# Redesigning an antibody Fv against glutaredoxin

The target is glutaredoxin from Bacillota: MLKVYGTKICPDCIACEASFKKYGIGYEFVNIFATMPDFKEFLRLRDASPAFAHAKEQGSAGIPACVKEDGEIFTDWEGFLKDQGLEPIWPEAADQAKAEIAAQCDLRQHNC

The starting Fv, numbered sequentially along each chain: VH: QVQLVQSGAEVKKPGASVKVSCKAFGYTFTDYAMHWVRQAPGQGLEWVGWIATINGITRYAQKFQGRVTMTRDTSISTAYMELSRLRSDDTAVYYCARLPPSYLGHAFAYWGQGTMVTVSS VL: DIQMTQSPSSVSASVGDRVTIACQASQSIYNRLNWYQQRPGKAPQLLIYKASNLASGVPSRFSGSGSGTDFTLTINSLQPEDFATYYCQQDLSSIYTFGGGTKLEIK

In silico complex, binder last:
């Protein structure tokens, strides 16, 4: 069973959950916005693992972050599916989440 | 290093079934789909289908739909292809094959040694 | 399905020769074309992926070119180990298809 760290407002997280549900891939979702312990747990993972090196260089959170039972971490959830021959699912809710983030960025005069 | 080791040659009569195995070494079996490709004697290569090893979802070439069943056993890192209602024109070498990471494309980078299946009356 | 047509079906050549093999797709496949070498009694081996990229360990005398529908595999300065059958394959469609093969024989 995978453990997926993310948020309910991140477009990639929404698409990742939709895809894993569609394909019957077992996972537990950890909403890092739900509690401070969950947020701190994610920060400890992000600080300790080389899996987040690219995210840190890009200034991104590195979510969704997927943790396998053996402790291996990956952030490329689309590549994980494609390596299985499965196409990622991008539901309308994920597209709506992208539009909402873009609108918030415009209100802040591109101070995103 | 990635290695795919297949079961031995099989001789079958028309109407029978055959089940070929492919054991994976050198990588996490459940990270990649397993593909099957066959080659009749003196002929070209023909894609049969794939199985997603993480969940068992399959896709088959139309020609084999209804006669092929692909399964896997993740506890022993082994994929299987079963072909039923065998005909003489199913005589071929059957290969398992794996793709590289998907960002490198969908070429068949790793191949098993092949399993000869002979269907004769 | 995307049909792949190889030509010629066979070619005779000598060690040191330059050989070209053609592959044509029934519709544009962009650069999604792979080449394989198969020696008698052996499994195929990947030579070239994405039309022009050499796979790991493949000698530089092999090269691939083309895009869209027309592709070529070139072998410069043919060696004894290069006498084999060569296949192209498209991977744009999840219904993967191969060319019919080109057998390269010693003259």
């Amino acid at each position: 069973m995978l453990k997926v760290y993310g948020t309910k407002i991140c477009p990639d997280c929404i698409a990742c959950e939709a895809s894993f549900k569609k394909y019957g891939i077992g996972y537990e979702f950890v909403n890092i916005f739900a509690t401070m312990p969950d947020f701190k747990e994610f920060l400890r993972l992000r600080d300790a693992s080389p899996a987040f090196a690219h995210a840190k260089e890009q200034g991104s959170a590195g979510i969704p972050a997927c943790v396998k039972e053996d402790g291996e971490i990956f952030t490329d959830w689309e590549g994980f599916l494609k390596d299985q021959g499965l196409e990622p699912i991008w539901p309308e809710a994920a597209d709506q989440a992208k539009a909402e983030i873009a609108a918030q960025c415009d209100l802040r005069q591109h101070n995103c | 290093q990635v290695q795919l080791v297949q079961s031995g040659a099989e001789v079958k009569k028309p109407g029978a079934s055959v089940k070929v195995s492919c054991k994976a070494f050198g990588y996490t079996f459940t990270d990649y789909a397993m593909h099957w490709v066959r080659q009749a004697p003196g002929q070209g290569l023909e894609w049969v289908g794939w199985i997603a090893t993480i969940n068992g979802i399959t896709r088959y070439a139309q020609k084999f739909q209804g006669r092929v069943t692909m399964t896997r056993d993740t506890s022993i890192s082994t994929a299987y292809m079963e072909l039923s209602r065998l005909r003489s024109d199913d005589t071929a070498v059957y290969y398992c094959a794996r793709l590289p990471p998907s960002y490198l494309g969908h070429a068949f980078a790793y191949w098993g040694q092949g399993t000869m299946v002979t269907v004769s009356s | 399905d995307i049909q792949m047509t190889q030509s010629p079906s066979s070619v005779s050549a000598s060690v040191g020769d330059r050989v070209t093999i053609a592959c044509q797709a029934s519709q544009s496949i962009y650069n999604r074309l792979n080449w394989y070498q198969q020696r008698p009694g052996k499994a195929p081996q990947l030579l070239i992926y994405k039309a022009s990229n050499l796979a790991s360990g493949v000698p530089s005398r092999f090269s691939g070119s083309g895009s869209g529908t027309d592709f070529t595999l070139t072998i410069n300065s043919l060696q004894p180990e290069d006498f084999a059958t060569y296949y192209c394959q498209q991977d744009l469609s999840s219904i993967y298809t191969f060319g019919g093969g080109t057998k390269l024989e010693i003259k």

Every structure and outcome here comes from a computed prediction of the interface, not from measurement.

## The first and second heavy-chain loops and their neighbours

Heavy-chain Asp31 forms a salt bridge with target Lys68 and a backbone hydrogen bond to Gln84, and lies near the target's acidic Glu72. Heavy-chain Asn55 hydrogen-bonds to the backbone of target Tyr23. What follows from Asp31→Ser and Asn55→Pro?

The design ranks far better and becomes the working design. Ser31 hydrogen-bonds to target Lys68, and Pro55 rests against target Tyr23, Ile25 and Leu86, though heavy-chain Ile54 loses its packing against target Gln84. Less charge repulsion, added nonpolar contact or both may explain the gain.

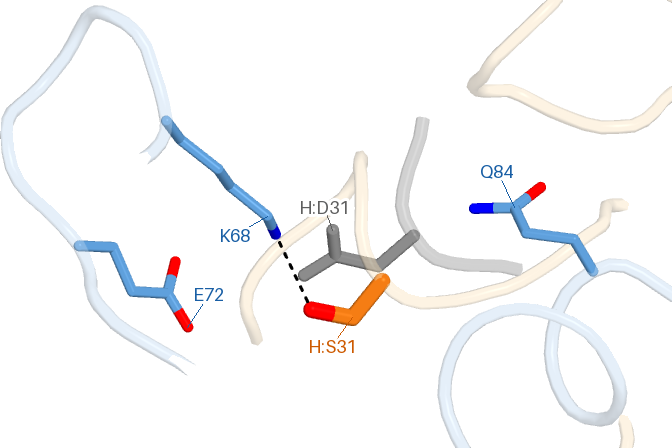
Heavy-chain Asp31→Ser, with the old side chain gray, the new one orange, and target Lys68, Glu72 and Gln84 blue. In every panel, a dashed line is a polar contact in that particular model; some don't hold up in repeat predictions, and the text doesn't count them.

Heavy-chain Thr30 hydrogen-bonds to target Lys68 and Gln84, while heavy-chain Ser102 touches target Lys82 and bonds to Asp83. How do heavy-chain Thr30→Ser, Ser31→Phe and Ser102→Gly fare?

They rank far worse, with no reliable placement on the target. Removing the hydroxyls at 31 and 102 probably costs hydrogen bonds, though no change is isolated.

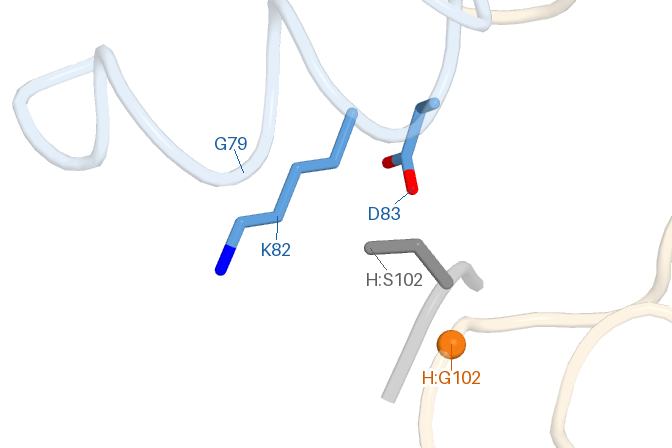
Heavy-chain Ser102→Gly, overlaid on the earlier pose, with target Gly79, Lys82 and Asp83.

Heavy-chain Thr28 only grazes target Lys68 and Glu72, and heavy-chain Phe108 makes no lasting contact. What do Thr28→Ser and Phe108→Leu do?

This design ranks better, and both changes carry forward. Ser28 hydrogen-bonds to target Lys68 and Glu72, while Leu108 stays off the interface. Unbranched serine may orient its hydroxyl more easily, but Leu108 could contribute indirectly.

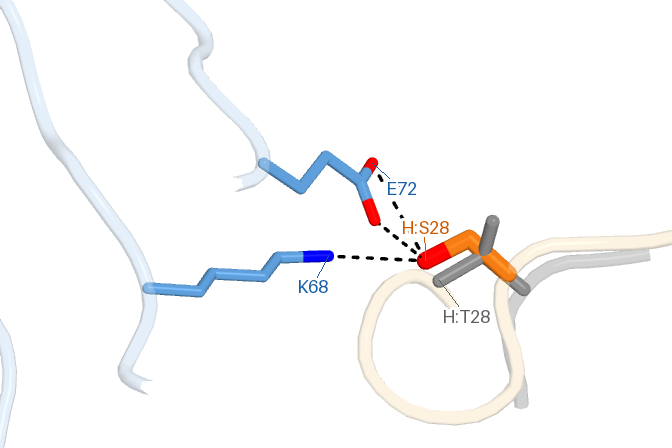
Heavy-chain Thr28→Ser beside target Lys68 and Glu72.

Heavy-chain Ser28 and Thr30 both bond to target Lys68, and heavy-chain Pro55 lies against target Tyr23 and Ile25. Where do Ser28→Phe, Thr30→Glu and Pro55→Thr leave the design?

It ranks far worse, and its pose is uncertain. Losing hydroxyls around the lysine and the proline's packing may both matter.

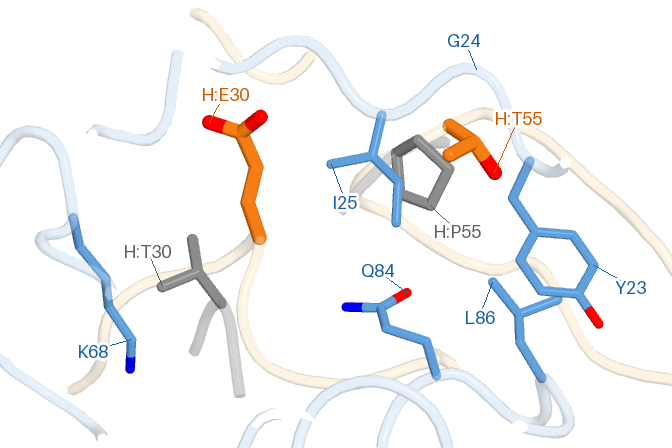
Heavy-chain Pro55→Thr and Thr30→Glu with target Tyr23, Ile25, Lys68 and Gln84.

Heavy-chain Ala52 touches target Gln84, heavy-chain Thr53 hydrogen-bonds to it, and heavy-chain Ile54 meets target Ile25 and Phe80. What comes of Ala52→Gly, Thr53→Arg and Ile54→Asn?

The ranking is far worse. In a different pose, Arg53 forms a salt bridge with target Asp83, but Gly52 and Asn54 hold no stable contact. The new charge pair apparently cannot replace the loop's original fit.

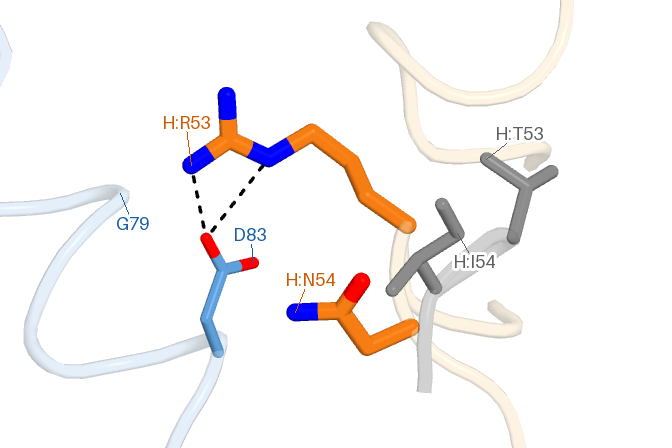
Heavy-chain Ile54→Asn and Thr53→Arg near target Gly79 and Asp83, with the old binder overlaid on the new pose.

## Light-chain loops and heavy-chain contacts

Light-chain Leu92 and Ile95 do not consistently reach the target. What is the effect of Leu92→Tyr and Ile95→Val?

The design ranks about the same, so neither is kept. The new residues also stay clear of the target, which may explain this, although heavy-chain Ser102 gains packing against target Asp83.

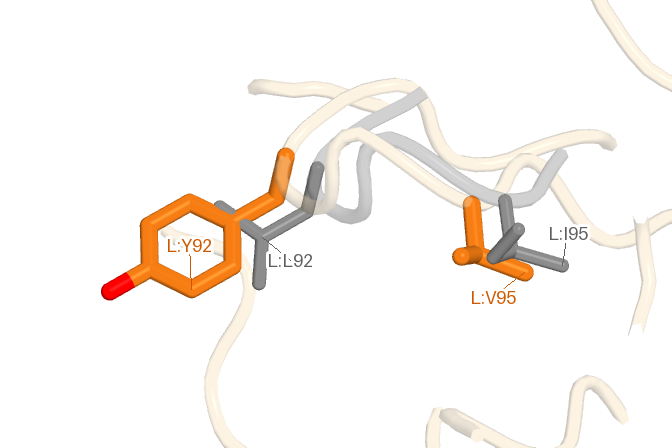
Light-chain Leu92→Tyr and Ile95→Val, with no target residue close enough to draw.

Heavy-chain Thr30, Tyr32 and Ala52 lie against target Lys68, Asp83 and Gln84, respectively. How do Thr30→Asp, Tyr32→His and Ala52→Thr compare?

Together they rank far worse, and no dependable pose emerges. Aspartate may be repelled by target Glu72, or threonine may crowd the space alanine fills.

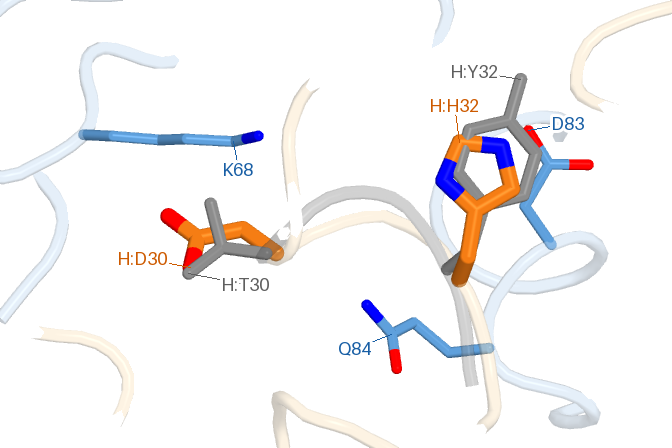
Heavy-chain Thr30→Asp and Tyr32→His, overlaid on the earlier pose, with target Lys68, Asp83 and Gln84.

Light-chain Arg32, like Leu92, has no stable target contact. What happens with light-chain Arg32→Asp and Leu92→Tyr?

The pair ranks far worse. Neither new residue engages the target, so contacts do not explain the drop. Because Tyr92 is tolerated alongside Val95, the charge reversal is the likelier cause.

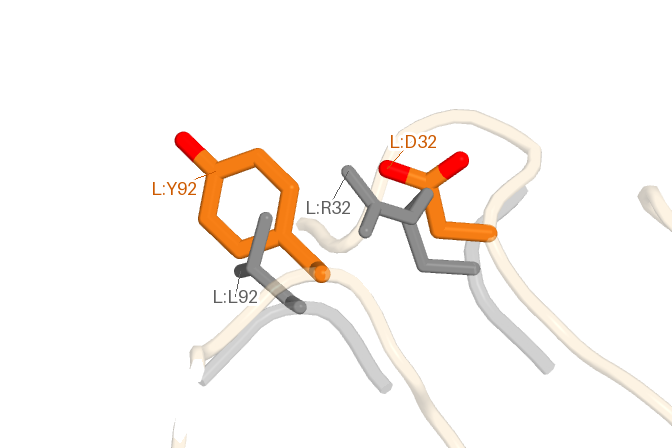
Light-chain Arg32→Asp and Leu92→Tyr, with no target residue within drawing range.

Heavy-chain Thr30 bonds to target Lys68 and Gln84, while heavy-chain Pro55 touches target Tyr23 and Ile25. What about Thr30→Glu with Pro55→Tyr?

This ranks far worse, leaving the complex ill-defined. Both replacements are larger and may not fit, even though glutamate could in principle pair with lysine.

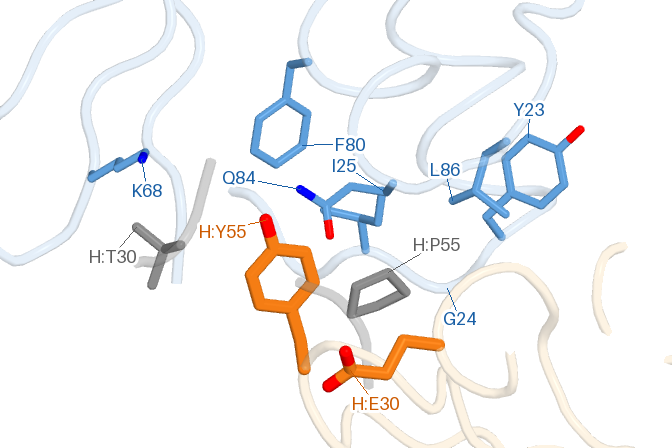
Heavy-chain Pro55→Tyr and Thr30→Glu with target Tyr23, Ile25, Lys68 and Phe80.

Heavy-chain Ala33 bonds backbone to backbone with target Asp83, heavy-chain Thr53 bonds to target Gln84, and heavy-chain Ile57 contacts target Tyr23 and Leu86. How do Ala33→Val, Thr53→Val and Ile57→Val perform?

They rank far worse and yield no trustworthy pose. Valine lacks threonine's hydroxyl, and at 33 its branching may obstruct the close backbone approach.

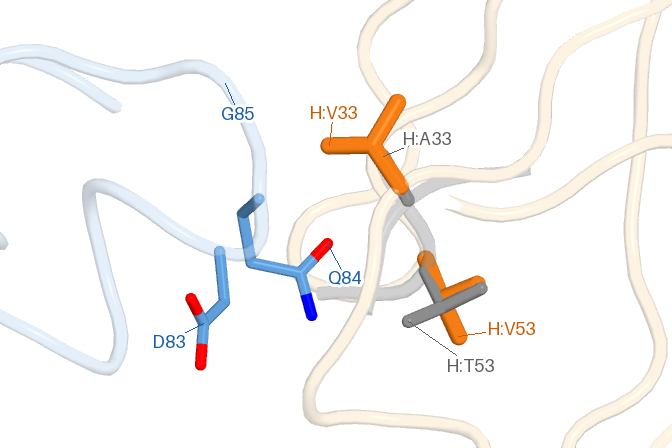
Heavy-chain Ala33→Val and Thr53→Val, overlaid on the earlier pose, with target Asp83, Gln84 and Gly85.

## Around target Asp83 and Gln84

Heavy-chain Ile54 sits against target Ile25 and Phe80, and heavy-chain Pro101 brushes target Asp83. What results from Ile54→Asn and Pro101→Tyr?

The design ranks far worse. Asn54 makes a backbone hydrogen bond to target Gln84, but Tyr101 finds no steady partner. Heavy-chain Ser28, Thr30 and Ser102 lose interactions with target Glu72, Lys68 and Lys82, respectively. A polar residue at 54 probably suits the hydrophobic patch poorly.

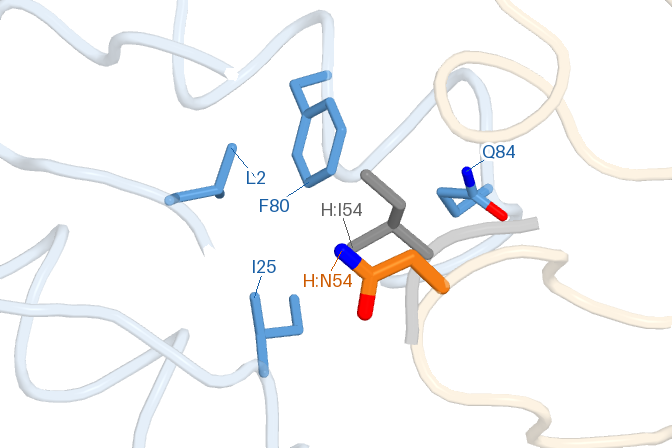
Heavy-chain Ile54→Asn with target Leu2, Ile25, Phe80 and Gln84.

Heavy-chain Tyr32 and Ala33 both contact target Asp83, and the alanine also touches target Gln84. How does the design respond to Tyr32→His and Ala33→His?

It ranks far worse and cannot be placed with confidence. Histidine, like valine, may be too bulky at 33.

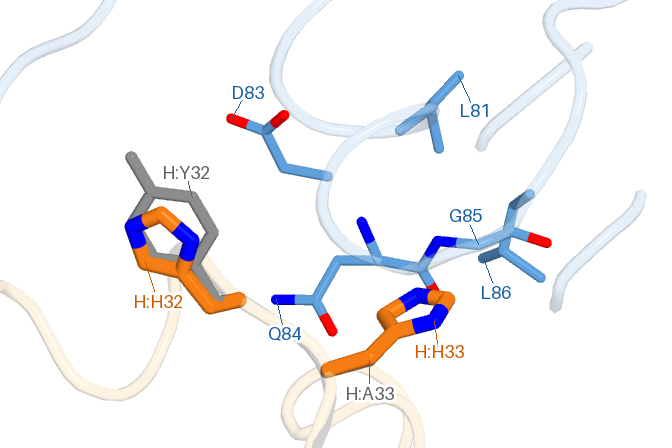
Heavy-chain Ala33→His and Tyr32→His, overlaid on the earlier pose, with target Asp83, Gln84 and Gly85.

Heavy-chain Leu99 and His106 and light-chain Leu92 all lack persistent target contacts. What do heavy-chain Leu99→Thr and His106→Lys do together with light-chain Leu92→Tyr?

The result ranks better and becomes the working design. Thr99 just reaches target Asp83, against which heavy-chain Ser102 gains packing, while Lys106 and Tyr92 remain uninvolved. The third heavy-chain loop may settle more favorably, but the same packing appears earlier without benefit, so contacts explain little.

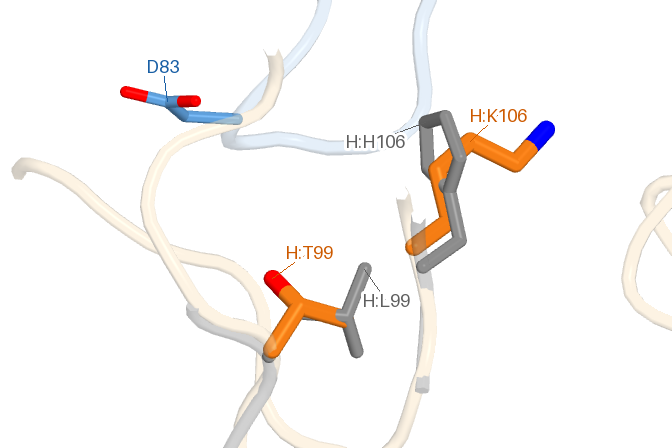
Heavy-chain Leu99→Thr and His106→Lys with target Asp83.

Heavy-chain Ser28 bonds to target Lys68 and Glu72, while heavy-chain Tyr32 and Trp50 rest on target Asp83 and Gly85, respectively. Where do Ser28→Thr, Tyr32→Phe and Trp50→Arg rank?

They rank worse. Phe32 keeps its contact, but Thr28 loses the hydrogen bonds and Arg50 only skims target Gln84, Gly85 and Leu86. Heavy-chain Ile54 and Ser102 lose packing against target Ile25 and Asp83, respectively. The changes at 28 and 50 seem the likelier causes.

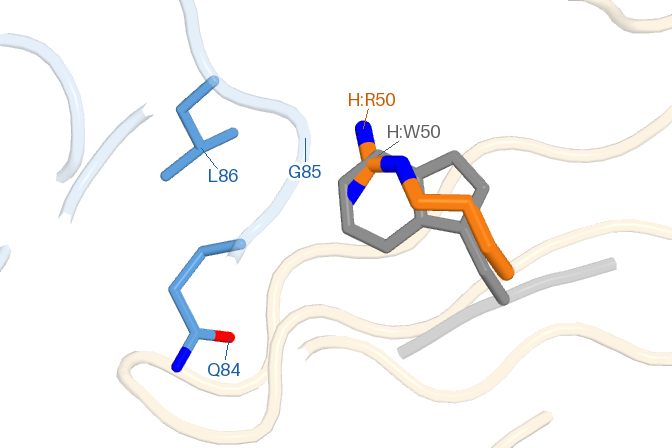
Heavy-chain Trp50→Arg with target Gln84, Gly85 and Leu86.

With heavy-chain Thr30 bonded to target Lys68 and Gln84, and heavy-chain Tyr32 against target Asp83, what follows from Thr30→Ala and Tyr32→Ala?

The ranking is far worse, with no reliable pose. Alanine supplies neither a hydroxyl nor a ring, which plausibly leaves this loop with too little contact.

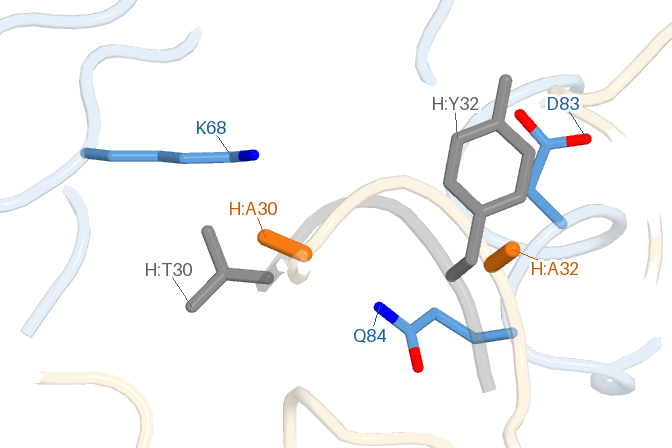
Heavy-chain Thr30→Ala and Tyr32→Ala, overlaid on the earlier pose, with target Lys68, Asp83 and Gln84.

## The whole interface

The best design carries heavy-chain Thr28→Ser, Asp31→Ser, Asn55→Pro, Leu99→Thr, His106→Lys and Phe108→Leu, plus light-chain Leu92→Tyr. It ranks far better than the start, and its interface is predicted with confidence.

Its sequence: VH: QVQLVQSGAEVKKPGASVKVSCKAFGYSFTSYAMHWVRQAPGQGLEWVGWIATIPGITRYAQKFQGRVTMTRDTSISTAYMELSRLRSDDTAVYYCARTPPSYLGKALAYWGQGTMVTVSS VL: DIQMTQSPSSVSASVGDRVTIACQASQSIYNRLNWYQQRPGKAPQLLIYKASNLASGVPSRFSGSGSGTDFTLTINSLQPEDFATYYCQQDYSSIYTFGGGTKLEIK

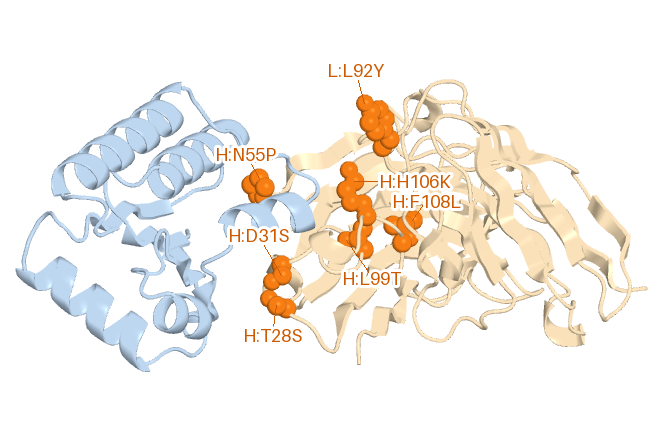
The final complex, with the target pale blue, the binder pale orange and changed side chains as orange spheres.

The predictions favor an interface carried by the heavy chain. Small, neutral hydroxyl residues, Ser28, Thr30 and Ser31, suit the charged patch at target Lys68 and Glu72. Target Asp83 and Gln84 are best met by a heavy chain with an aromatic ring at 32, alanines at 33 and 52, and hydrogen-bonding Thr53 and Ser102. Heavy-chain Trp50, Ile54, Pro55 and Ile57 give nonpolar cover to target Tyr23, Ile25, Phe80, Gly85 and Leu86.

Because the changes come in groups, these preferences are inferences. The predictions disfavor replacing heavy-chain Thr30, enlarging heavy-chain 28, 31, 33 or 52, putting polar residues at heavy-chain 50, 54 or 55, and reversing the charge of light-chain Arg32.